The target was a DUF465 domain-containing protein.

Target sequence (residues cited without a prefix): MAELLEENLGAEIERLVAEHRRYSQRLEELMGKPYLSAEEQMEEVRMKKLKLHAKDLISALEHRAAAVA

Starting antibody Fv (chains H: and L:, each numbered sequentially): VH: QVQLQESGPGLVKPSETLSLTCTVSGYSSSSLFSLGWIRQPPGKGLEWIGSIFLGSSTYYNPSLKTRVTISVDTSKNQFSLKLSSVTAADTAVYYCARSDLRVDLERSVFILTSVIWGQGTMVTVSS VL: QSALTQPPSASGSPGQSVTISCTGTSSDIGRYDSVSWYQQHPGKAPKLMIYEVSKRPSGVPDRFSGSKSGNTASLTVSGLQAEDEADYYCSSLAGSSTWVFGGGTKLTVL

Folding the sequences together gives this model.
């Protein structure tokens, strides 16, 4: 018997990976510009922080998903 | 050990909806996986139709996206395929599959680590 | 519209090695380390032989090996045996959540 939605780990990991992708794509766009406005410089810092936070959560949840085994 | 079994009508009329169900039994262990449909016309190659992740996100082959719905019934350990407006080109063996996944953080994607296929069911579209 | 290109056929004599190519683009094989190879005997479901470019599932003999270079993946079957005669398909991610297959290669053991 499968516990497909028990703890919701799969859904949460999927959500966080999509967020991580969004932050990474925005950072790639900003890195492709020759110059950044002050607002864009602030956005770059925020995206890096959000990406790192998402990475940490994904890693923790993926370890838990493997342990549910 | 996980086993998958396709079921549904073997004959569908043109312009109608092809409807298949995959029953998943003997489920174990991994919490990170997707459920998918793949088809193979007689004498031809494999074509990915679409997949559903836990938490209900669906992803479809762009060439079929307007005609395909994949859904899950967790209470019955089943997931289904509906393919609308079929023609003779949709005649194929239809497989369901369960793929275990891991995260590739560098590319922000899920990648396959294992897969279990159903035995396949032939669907013929004929008037 | 096959996204991945494979030769339609390949052949070898027992004991020899055969390599099957799978060519994609910088948006699929070139971007992701997600190549899988499937063996399919007539009337049977495909069987996973290689995943993540070069990894073998438990139970797959080490005479099956996979690699890639740039946009081209390769499956090598060494020590060719009669039971290796089958169709072989590659697959890869082709976007963040979409998958594509190659057109297939019929491997004949002479």
């Amino acid at each position: 018997m499968a516990e497909l939605l028990e703890e919701n780990l799969g859904a949460e990991i999927e959500r966080l990976v999509a967020e991580h992708r969004r932050y990474s794509q925005r950072l790639e766009e900003l890195m492709g510009k020759p110059y950044l406005s002050a607002e864009e410089q602030m956005e770059e810092v925020r995206m890096k922080k959000l990406k790192l936070h998402a990475k940490d959560l994904i890693s923790a949840l993926e370890h838990r998903a493997a342990a549910v085994a | 050990q996980v086993q998958l079994q396709e079921s549904g009508p073997g004959l569908v009329k043109p312009s109608e909806t092809l409807s298949l169900t995959c029953t998943v039994s003997g489920y174990s262990s991994s919490s990170l996986f997707s459920l998918g449909w793949i088809r193979q016309p007689p004498g031809k190659g494999l074509e990915w139709i679409g997949s559903i992740f836990l938490g209900s996100s669906t992803y479809y082959n762009p060439s079929l996206k307007t005609r395909v719905t994949i859904s899950v019934d967790t209470s019955k350990n089943q997931f289904s395929l509906k393919l609308s407006s079929v023609t003779a080109a949709d005649t194929a063996v239809y497989y369901c599959a369960r793929s275990d996944l891991r995260v590739d953080l560098e590319r922000s994607v899920f990648i396959l680590t294992s897969v279990i296929w159903g035995q396949g069911t032939m669907v013929t579209v004929s008037s | 519209q096959s996204a991945l290109t494979q030769p339609p056929s390949a052949s070898g004599s027992p004991g020899q090695s055969v390599t099957i190519s799978c060519t994609g683009t910088s948006s699929d094989i070139g971007r992701y380390d997600s190549v899988s190879w499937y063996q399919q005997h007539p009337g049977k479901a495909p069987k996973l032989m290689i995943y993540e470019v070069s990894k073998r599932p438990s139970g797959v003999p080490d005479r099956f090996s996979g690699s890639k270079s740039g946009n081209t993946a390769s499956l090598t079957v060494s020590g060719l045996q009669a039971e290796d005669e089958a169709d072989y398909y590659c697959s890869s991610l082709a976007g963040s959540s979409t998958w594509v297959f190659g057109g297939g290669t019929k491997l004949t053991v002479l």

All structures and binding changes described here were predicted by computation, not observed experimentally.

## Trial 1: H:Leu54 and H:Ser114

Phenylalanine in place of H:Leu54, with glycine in place of H:Ser114, was predicted to be inconsequential, so the starting design remained the baseline. In CDR-H2, leucine had grazed Gly10 and Ala11, whereas the ring rested against Glu6 and Gly10. Position H:114 made no lasting contact either way.

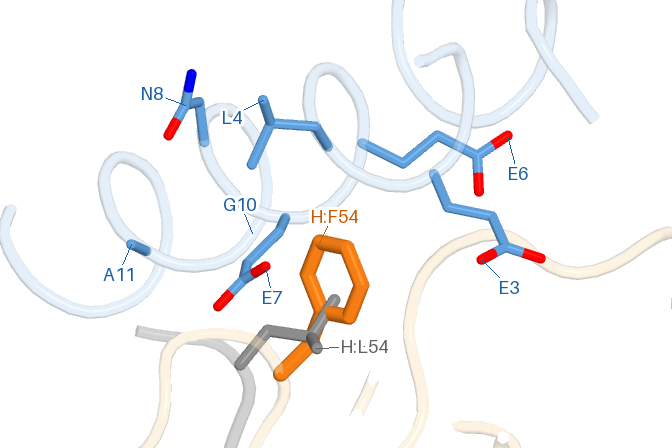
Phenylalanine (orange) in place of H:Leu54 (gray), near target residues Glu6, Gly10 and Ala11 (blue). Only one of the repeated predictions is pictured each time, with dashes for its possible hydrogen bonds; the text goes by what most predictions agree on, which may be fewer bonds.

## Trial 2: H:Phe33 and H:Tyr59

With methionine in place of H:Phe33 and glycine in place of H:Tyr59, predicted binding fell below the baseline. Methionine gained only a glancing contact with Glu3. Glycine gave up the tyrosine's hydrogen bond to Glu14, plausibly costing that carboxylate a useful partner.

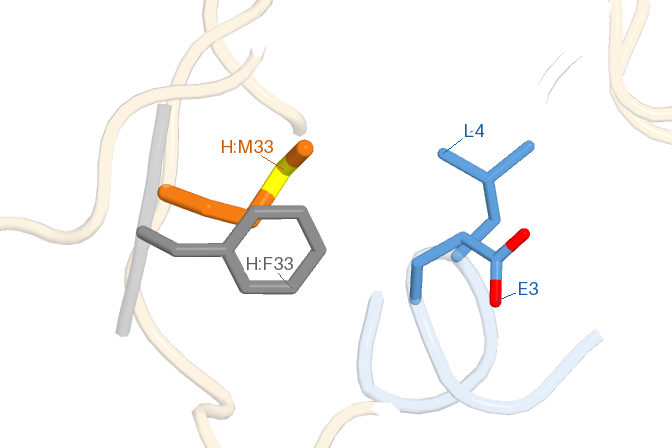
Methionine in place of H:Phe33, near Glu3 and Leu4.

## Trial 3: H:Ser29 and H:Ser108

The modelled effect of glutamine in place of H:Ser29 and asparagine in place of H:Ser108 was detrimental. Glutamine firmed up a faint contact with Ala69, and asparagine kept the serine's hydrogen bonds to His20 and Arg21. However, L:Ser96 lost its packing against Arg21, perhaps because the larger amide disturbed that neighborhood.

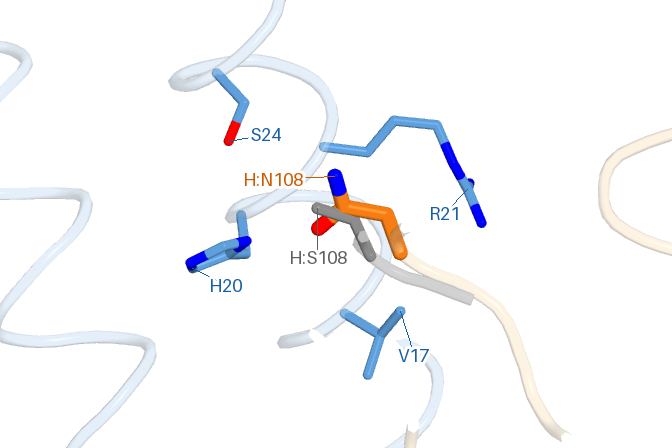
Asparagine in place of H:Ser108, beside His20 and Arg21.

## Trial 4: CDR-H1, CDR-H2 and H:Phe110

Phenylalanine in place of H:Ser29, aspartate in place of H:Phe53, isoleucine in place of H:Leu54 and asparagine in place of H:Phe110 made the predicted binding far inferior to the baseline's. No reliable pose emerged. H:Phe53 had lain against Glu14, which aspartate would likely repel, and H:Phe110 had covered Ile13, Glu14 and Val17, a largely nonpolar patch ill suited to asparagine.

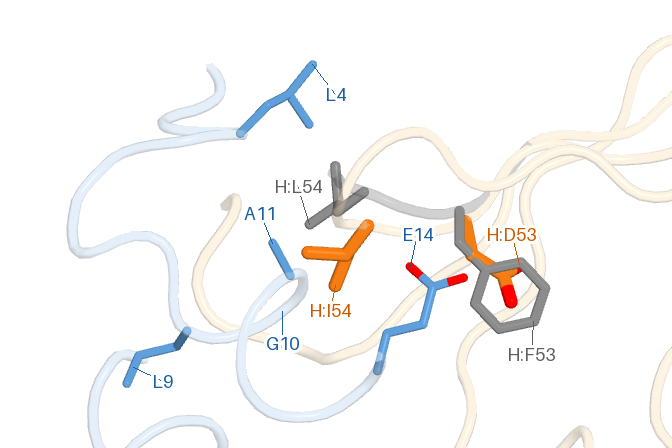
Isoleucine in place of H:Leu54 and aspartate in place of H:Phe53, overlaid on the earlier pose near Gly10, Ala11 and Glu14.

## Trial 5: H:Leu32 and H:Ser108

Tyrosine in place of H:Leu32, with lysine in place of H:Ser108, was flagged as probably far looser than the baseline. The complex could not be modelled with confidence. Leucine had brushed Gly10, Ile13 and Glu62, where tyrosine may have been too bulky, and lysine would have brought a positive charge close to Arg21.

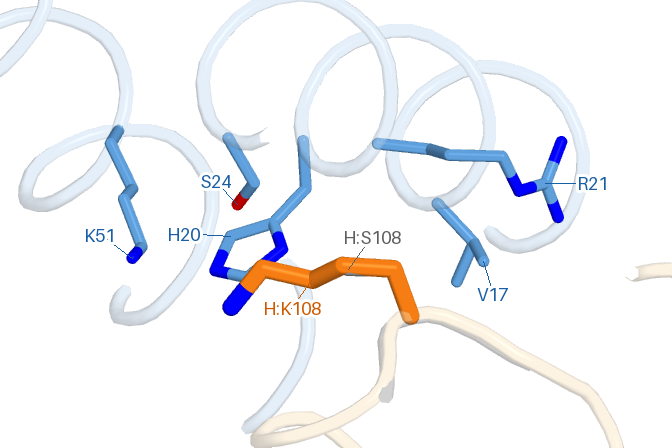
Lysine in place of H:Ser108, overlaid on the earlier pose beside His20 and Arg21.

## Trial 6: H:Leu54 and H:Ile111

Phenylalanine in place of H:Leu54, now with valine in place of H:Ile111, was predicted to be beneficial, and both entered the baseline. The ring lay on Gly10 and Glu14; glycine leaves a helix surface open to such flat groups. H:Leu32 gained packing on Glu62, while H:Phe53 lost Glu14 and L:Ser96 loosened from Arg21. Position H:111 had no steady contact, but given trial 1, the ring's value apparently depended on its accompanying mutation.

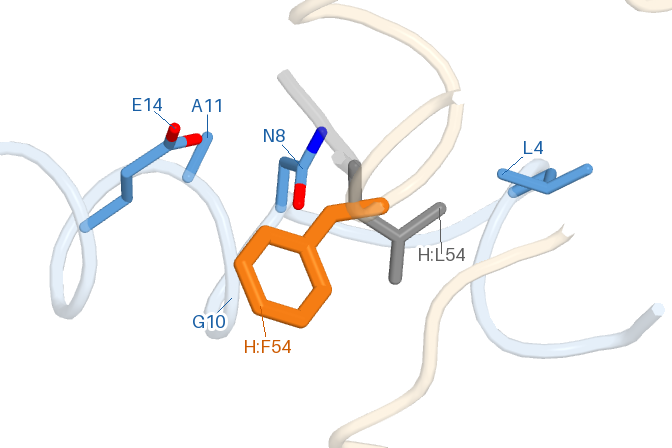
Phenylalanine in place of H:Leu54, near Gly10, Ala11 and Glu14.

## Trial 7: H:Ser30 and L:Ser96

With leucine in place of H:Ser30 and valine in place of L:Ser96, the binder was predicted to outbind the baseline, and both were kept. Position H:30 remained peripheral, skimming Ala69. In CDR-L3, valine turned a marginal contact with Arg21 into packing. Arginine's hydrocarbon stem suits a nonpolar neighbor, making this the likelier contributor.

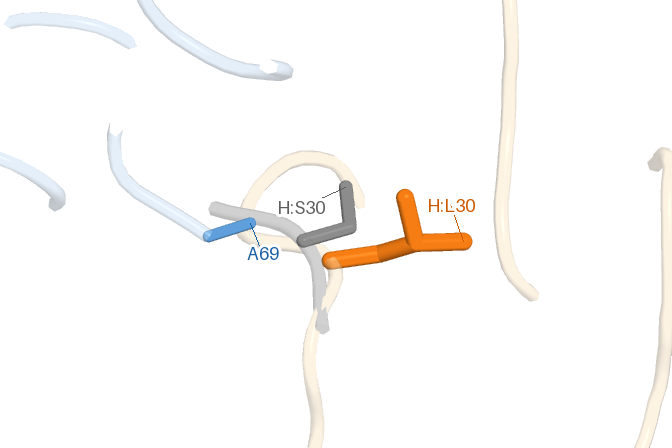
Leucine in place of H:Ser30, near Ala69.

## Trial 8: H:Gly55 and H:Ser108

The computed effect of phenylalanine in place of H:Gly55 and threonine in place of H:Ser108 was strongly detrimental. Threonine retained the backbone hydrogen bond to Arg21 but only packed against His20, losing the hydrogen bond there. Position H:55 stayed clear of the target, although replacing glycine may have strained its loop.

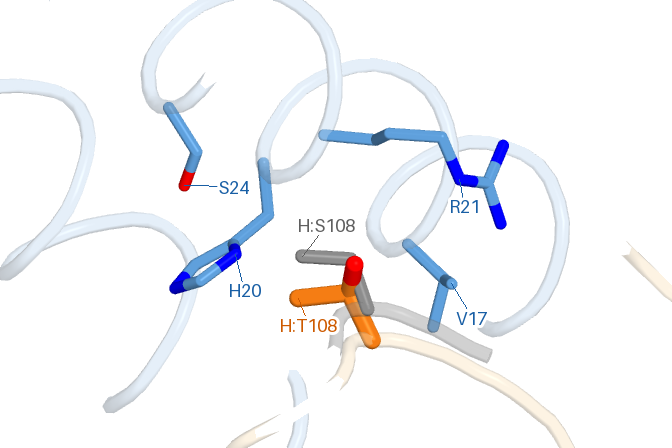
Threonine in place of H:Ser108, beside His20 and Arg21.

## Trial 9: H:Ser31 and H:Phe54

Glycine in place of H:Ser31 and tyrosine in place of H:Phe54 left the binder inferior to the baseline in predicted affinity. The pose shifted, and the ring moved from Gly10 to Leu4, possibly to accommodate its hydroxyl. Glycine only grazed Ala65 and Ala69. H:Ser56 gained packing on Ala11 and a hydrogen bond to Glu14, apparently without compensating.

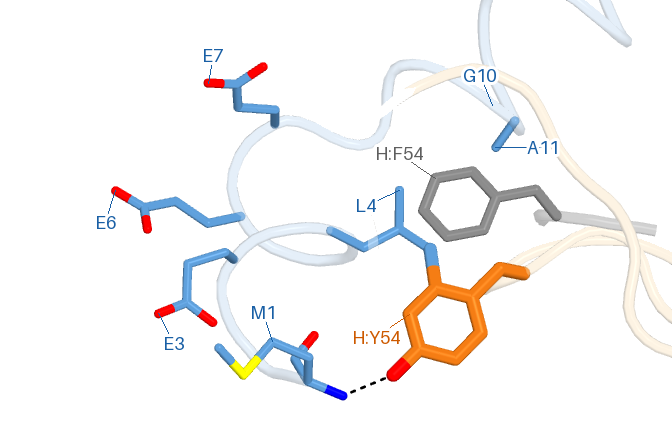
Tyrosine in place of H:Phe54, near Leu4 and Gly10.

## Trial 10: H:Leu32 and CDR-H3

Phenylalanine in place of both H:Leu32 and H:Val103, tyrosine in place of H:Arg102 and alanine in place of H:Ser108 gave a variant expected to bind far more loosely. Its placement was uncertain. H:Val103 had nestled against Val17, Ile58 and Glu62, and H:Leu32 against Ile13, so the added rings may have overfilled this area. Alanine also lacked a hydroxyl for His20.

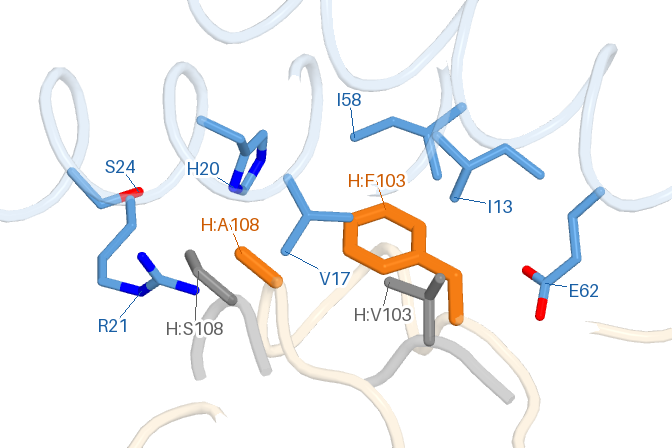
Phenylalanine in place of H:Val103 and alanine in place of H:Ser108, overlaid on the earlier pose near Val17, His20, Arg21, Ile58 and Glu62.

## Trial 11: CDR-H1 and CDR-H3

Arginine in place of H:Tyr27, glycine in place of both H:Leu32 and H:Arg102, and threonine in place of H:Val109 were together predicted to be highly detrimental. No dependable pose was found. H:Leu32 had packed against Ile13, while the other residues had touched the target lightly or not at all. Two new glycines could also have made the loops too flexible.

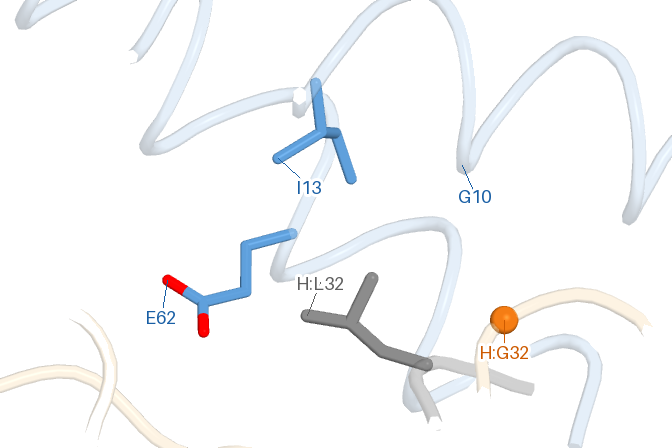
Glycine in place of H:Leu32, overlaid on the earlier pose near Gly10, Ile13 and Glu62.

## Trial 12: H:Leu35 and CDR-H3

With tryptophan in place of H:Leu35, lysine in place of H:Arg102, and glycine in place of both H:Ser99 and H:Ser114, the modelled binder far outperformed the baseline. All four were carried forward. Their own contacts did not explain this: lysine brushed Glu62 as arginine had, and the others made no steady contact. The pose shifted, bringing H:Ser31 against Glu7 and H:Leu32 against Ala69, which suggested an indirect effect on loop support.

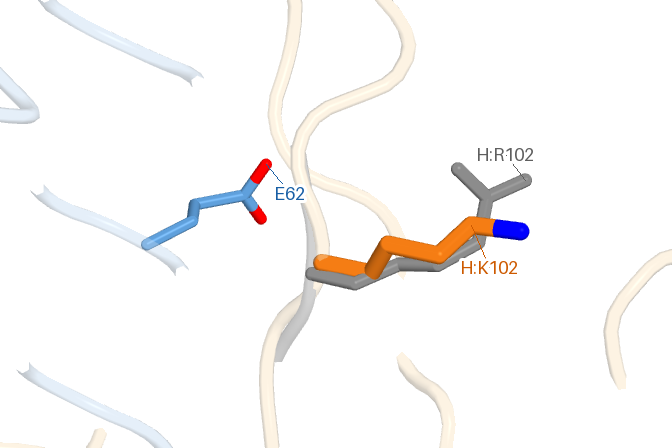
Lysine in place of H:Arg102, near Glu62.

## Trial 13: H:Phe33 and L:Val96

The predicted effect of methionine in place of H:Phe33 and isoleucine in place of L:Val96 was strongly unfavorable. Isoleucine still packed against Arg21, while position H:33 traded a faint contact with Ala69 for one with Glu3. The pose moved, undoing the H:Ser31–Glu7 and H:Leu32–Ala69 contacts despite new packing on Val68 and Glu62. H:Phe33 may have helped shape CDR-H1.

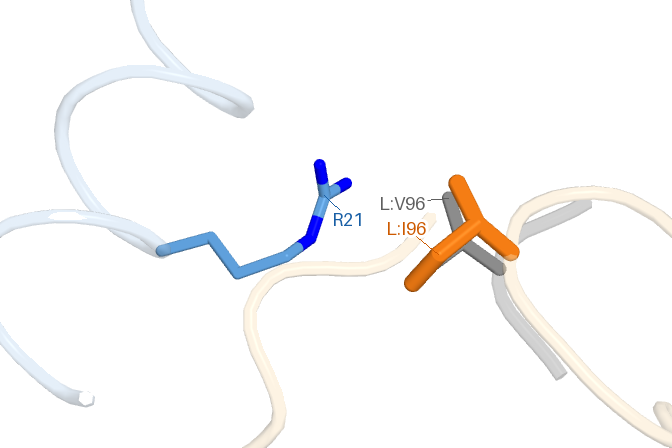
Isoleucine in place of L:Val96, beside Arg21.

## Trial 14: H:Tyr27 and CDR-H2

Aspartate in place of both H:Tyr27 and H:Ser56, with valine in place of both H:Phe54 and H:Ser57, made the binder far inferior in predicted affinity. H:Val54 only skimmed Gly10 and Ala11, and H:Val57 could not supply serine's hydrogen bond to Glu14. Neither aspartate engaged the target, and Glu14 may have repelled H:Asp56. The pose shifted, and CDR-H1 lost its packing on Glu7 and Ala69.

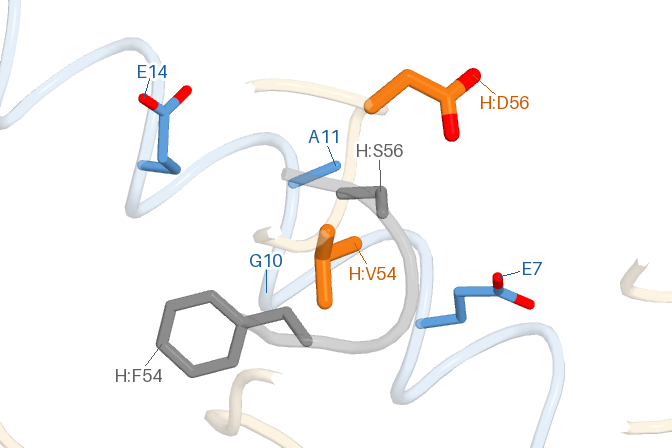
Valine in place of H:Phe54 and aspartate in place of H:Ser56, near Gly10, Ala11 and Glu14.

## Trial 15: H:Phe33 and H:Ser108

Histidine in place of H:Phe33, with glycine in place of H:Ser108, was flagged as probably much looser than the baseline. Histidine merely brushed Glu6. Glycine kept the backbone hydrogen bond to Arg21 but lost the packing there and the bond to His20. As the pose shifted, H:Phe110 left Val17 and CDR-H1 released Glu7 and Ala69.

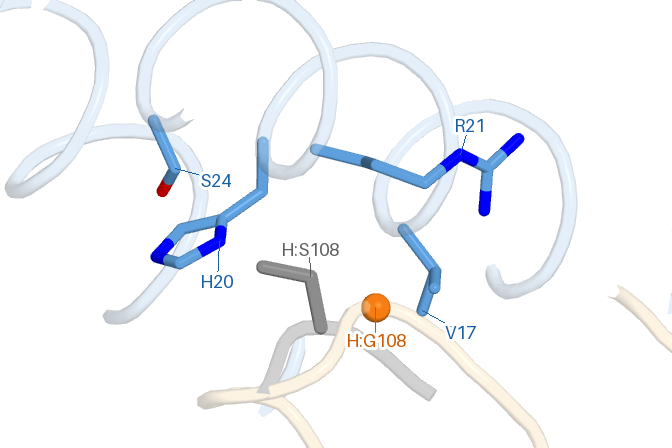
Glycine in place of H:Ser108, beside His20 and Arg21.

## What the predictions favored

The best design came from trial 12 and combined the mutations of trials 6, 7 and 12. It had a confidently modelled interface and was predicted to bind far better than the start.

Final sequence: VH: QVQLQESGPGLVKPSETLSLTCTVSGYSSLSLFSWGWIRQPPGKGLEWIGSIFFGSSTYYNPSLKTRVTISVDTSKNQFSLKLSSVTAADTAVYYCARGDLKVDLERSVFVLTGVIWGQGTMVTVSS VL: QSALTQPPSASGSPGQSVTISCTGTSSDIGRYDSVSWYQQHPGKAPKLMIYEVSKRPSGVPDRFSGSKSGNTASLTVSGLQAEDEADYYCSSLAGVSTWVFGGGTKLTVL

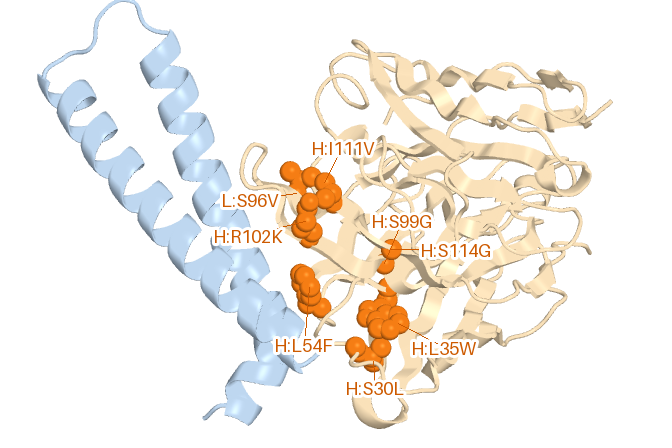
The final complex, with the target pale blue, the binder pale orange and side chains that differ from the start shown as orange spheres.

Since mutations always came in groups, individual preferences remained inferences. The predictions favored a nonpolar core in CDR-H3: compact H:Val103 against Val17, Ile58 and Glu62, H:Leu105 against His20, Lys55 and Ile58, and aromatic H:Phe110 over Ile13, Glu14 and Val17. Glu14 was well served by hydroxyl donors at H:57 and H:59 and phenyl rings at H:53 and H:54, the latter also covering Gly10. His20 and Arg21 suited serine at H:108, with valine at L:96 along the arginine. H:Ser31 and H:Leu32 held the edge at Glu7 and Ala69, apparently helped by supporting residues away from the interface.

The predictions argued against acidic residues near Glu14, removing its hydrogen-bond partners, and extra bulk at H:103. Every variant that replaced H:Leu32, H:Phe33 or H:Ser108 was also predicted to bind more weakly.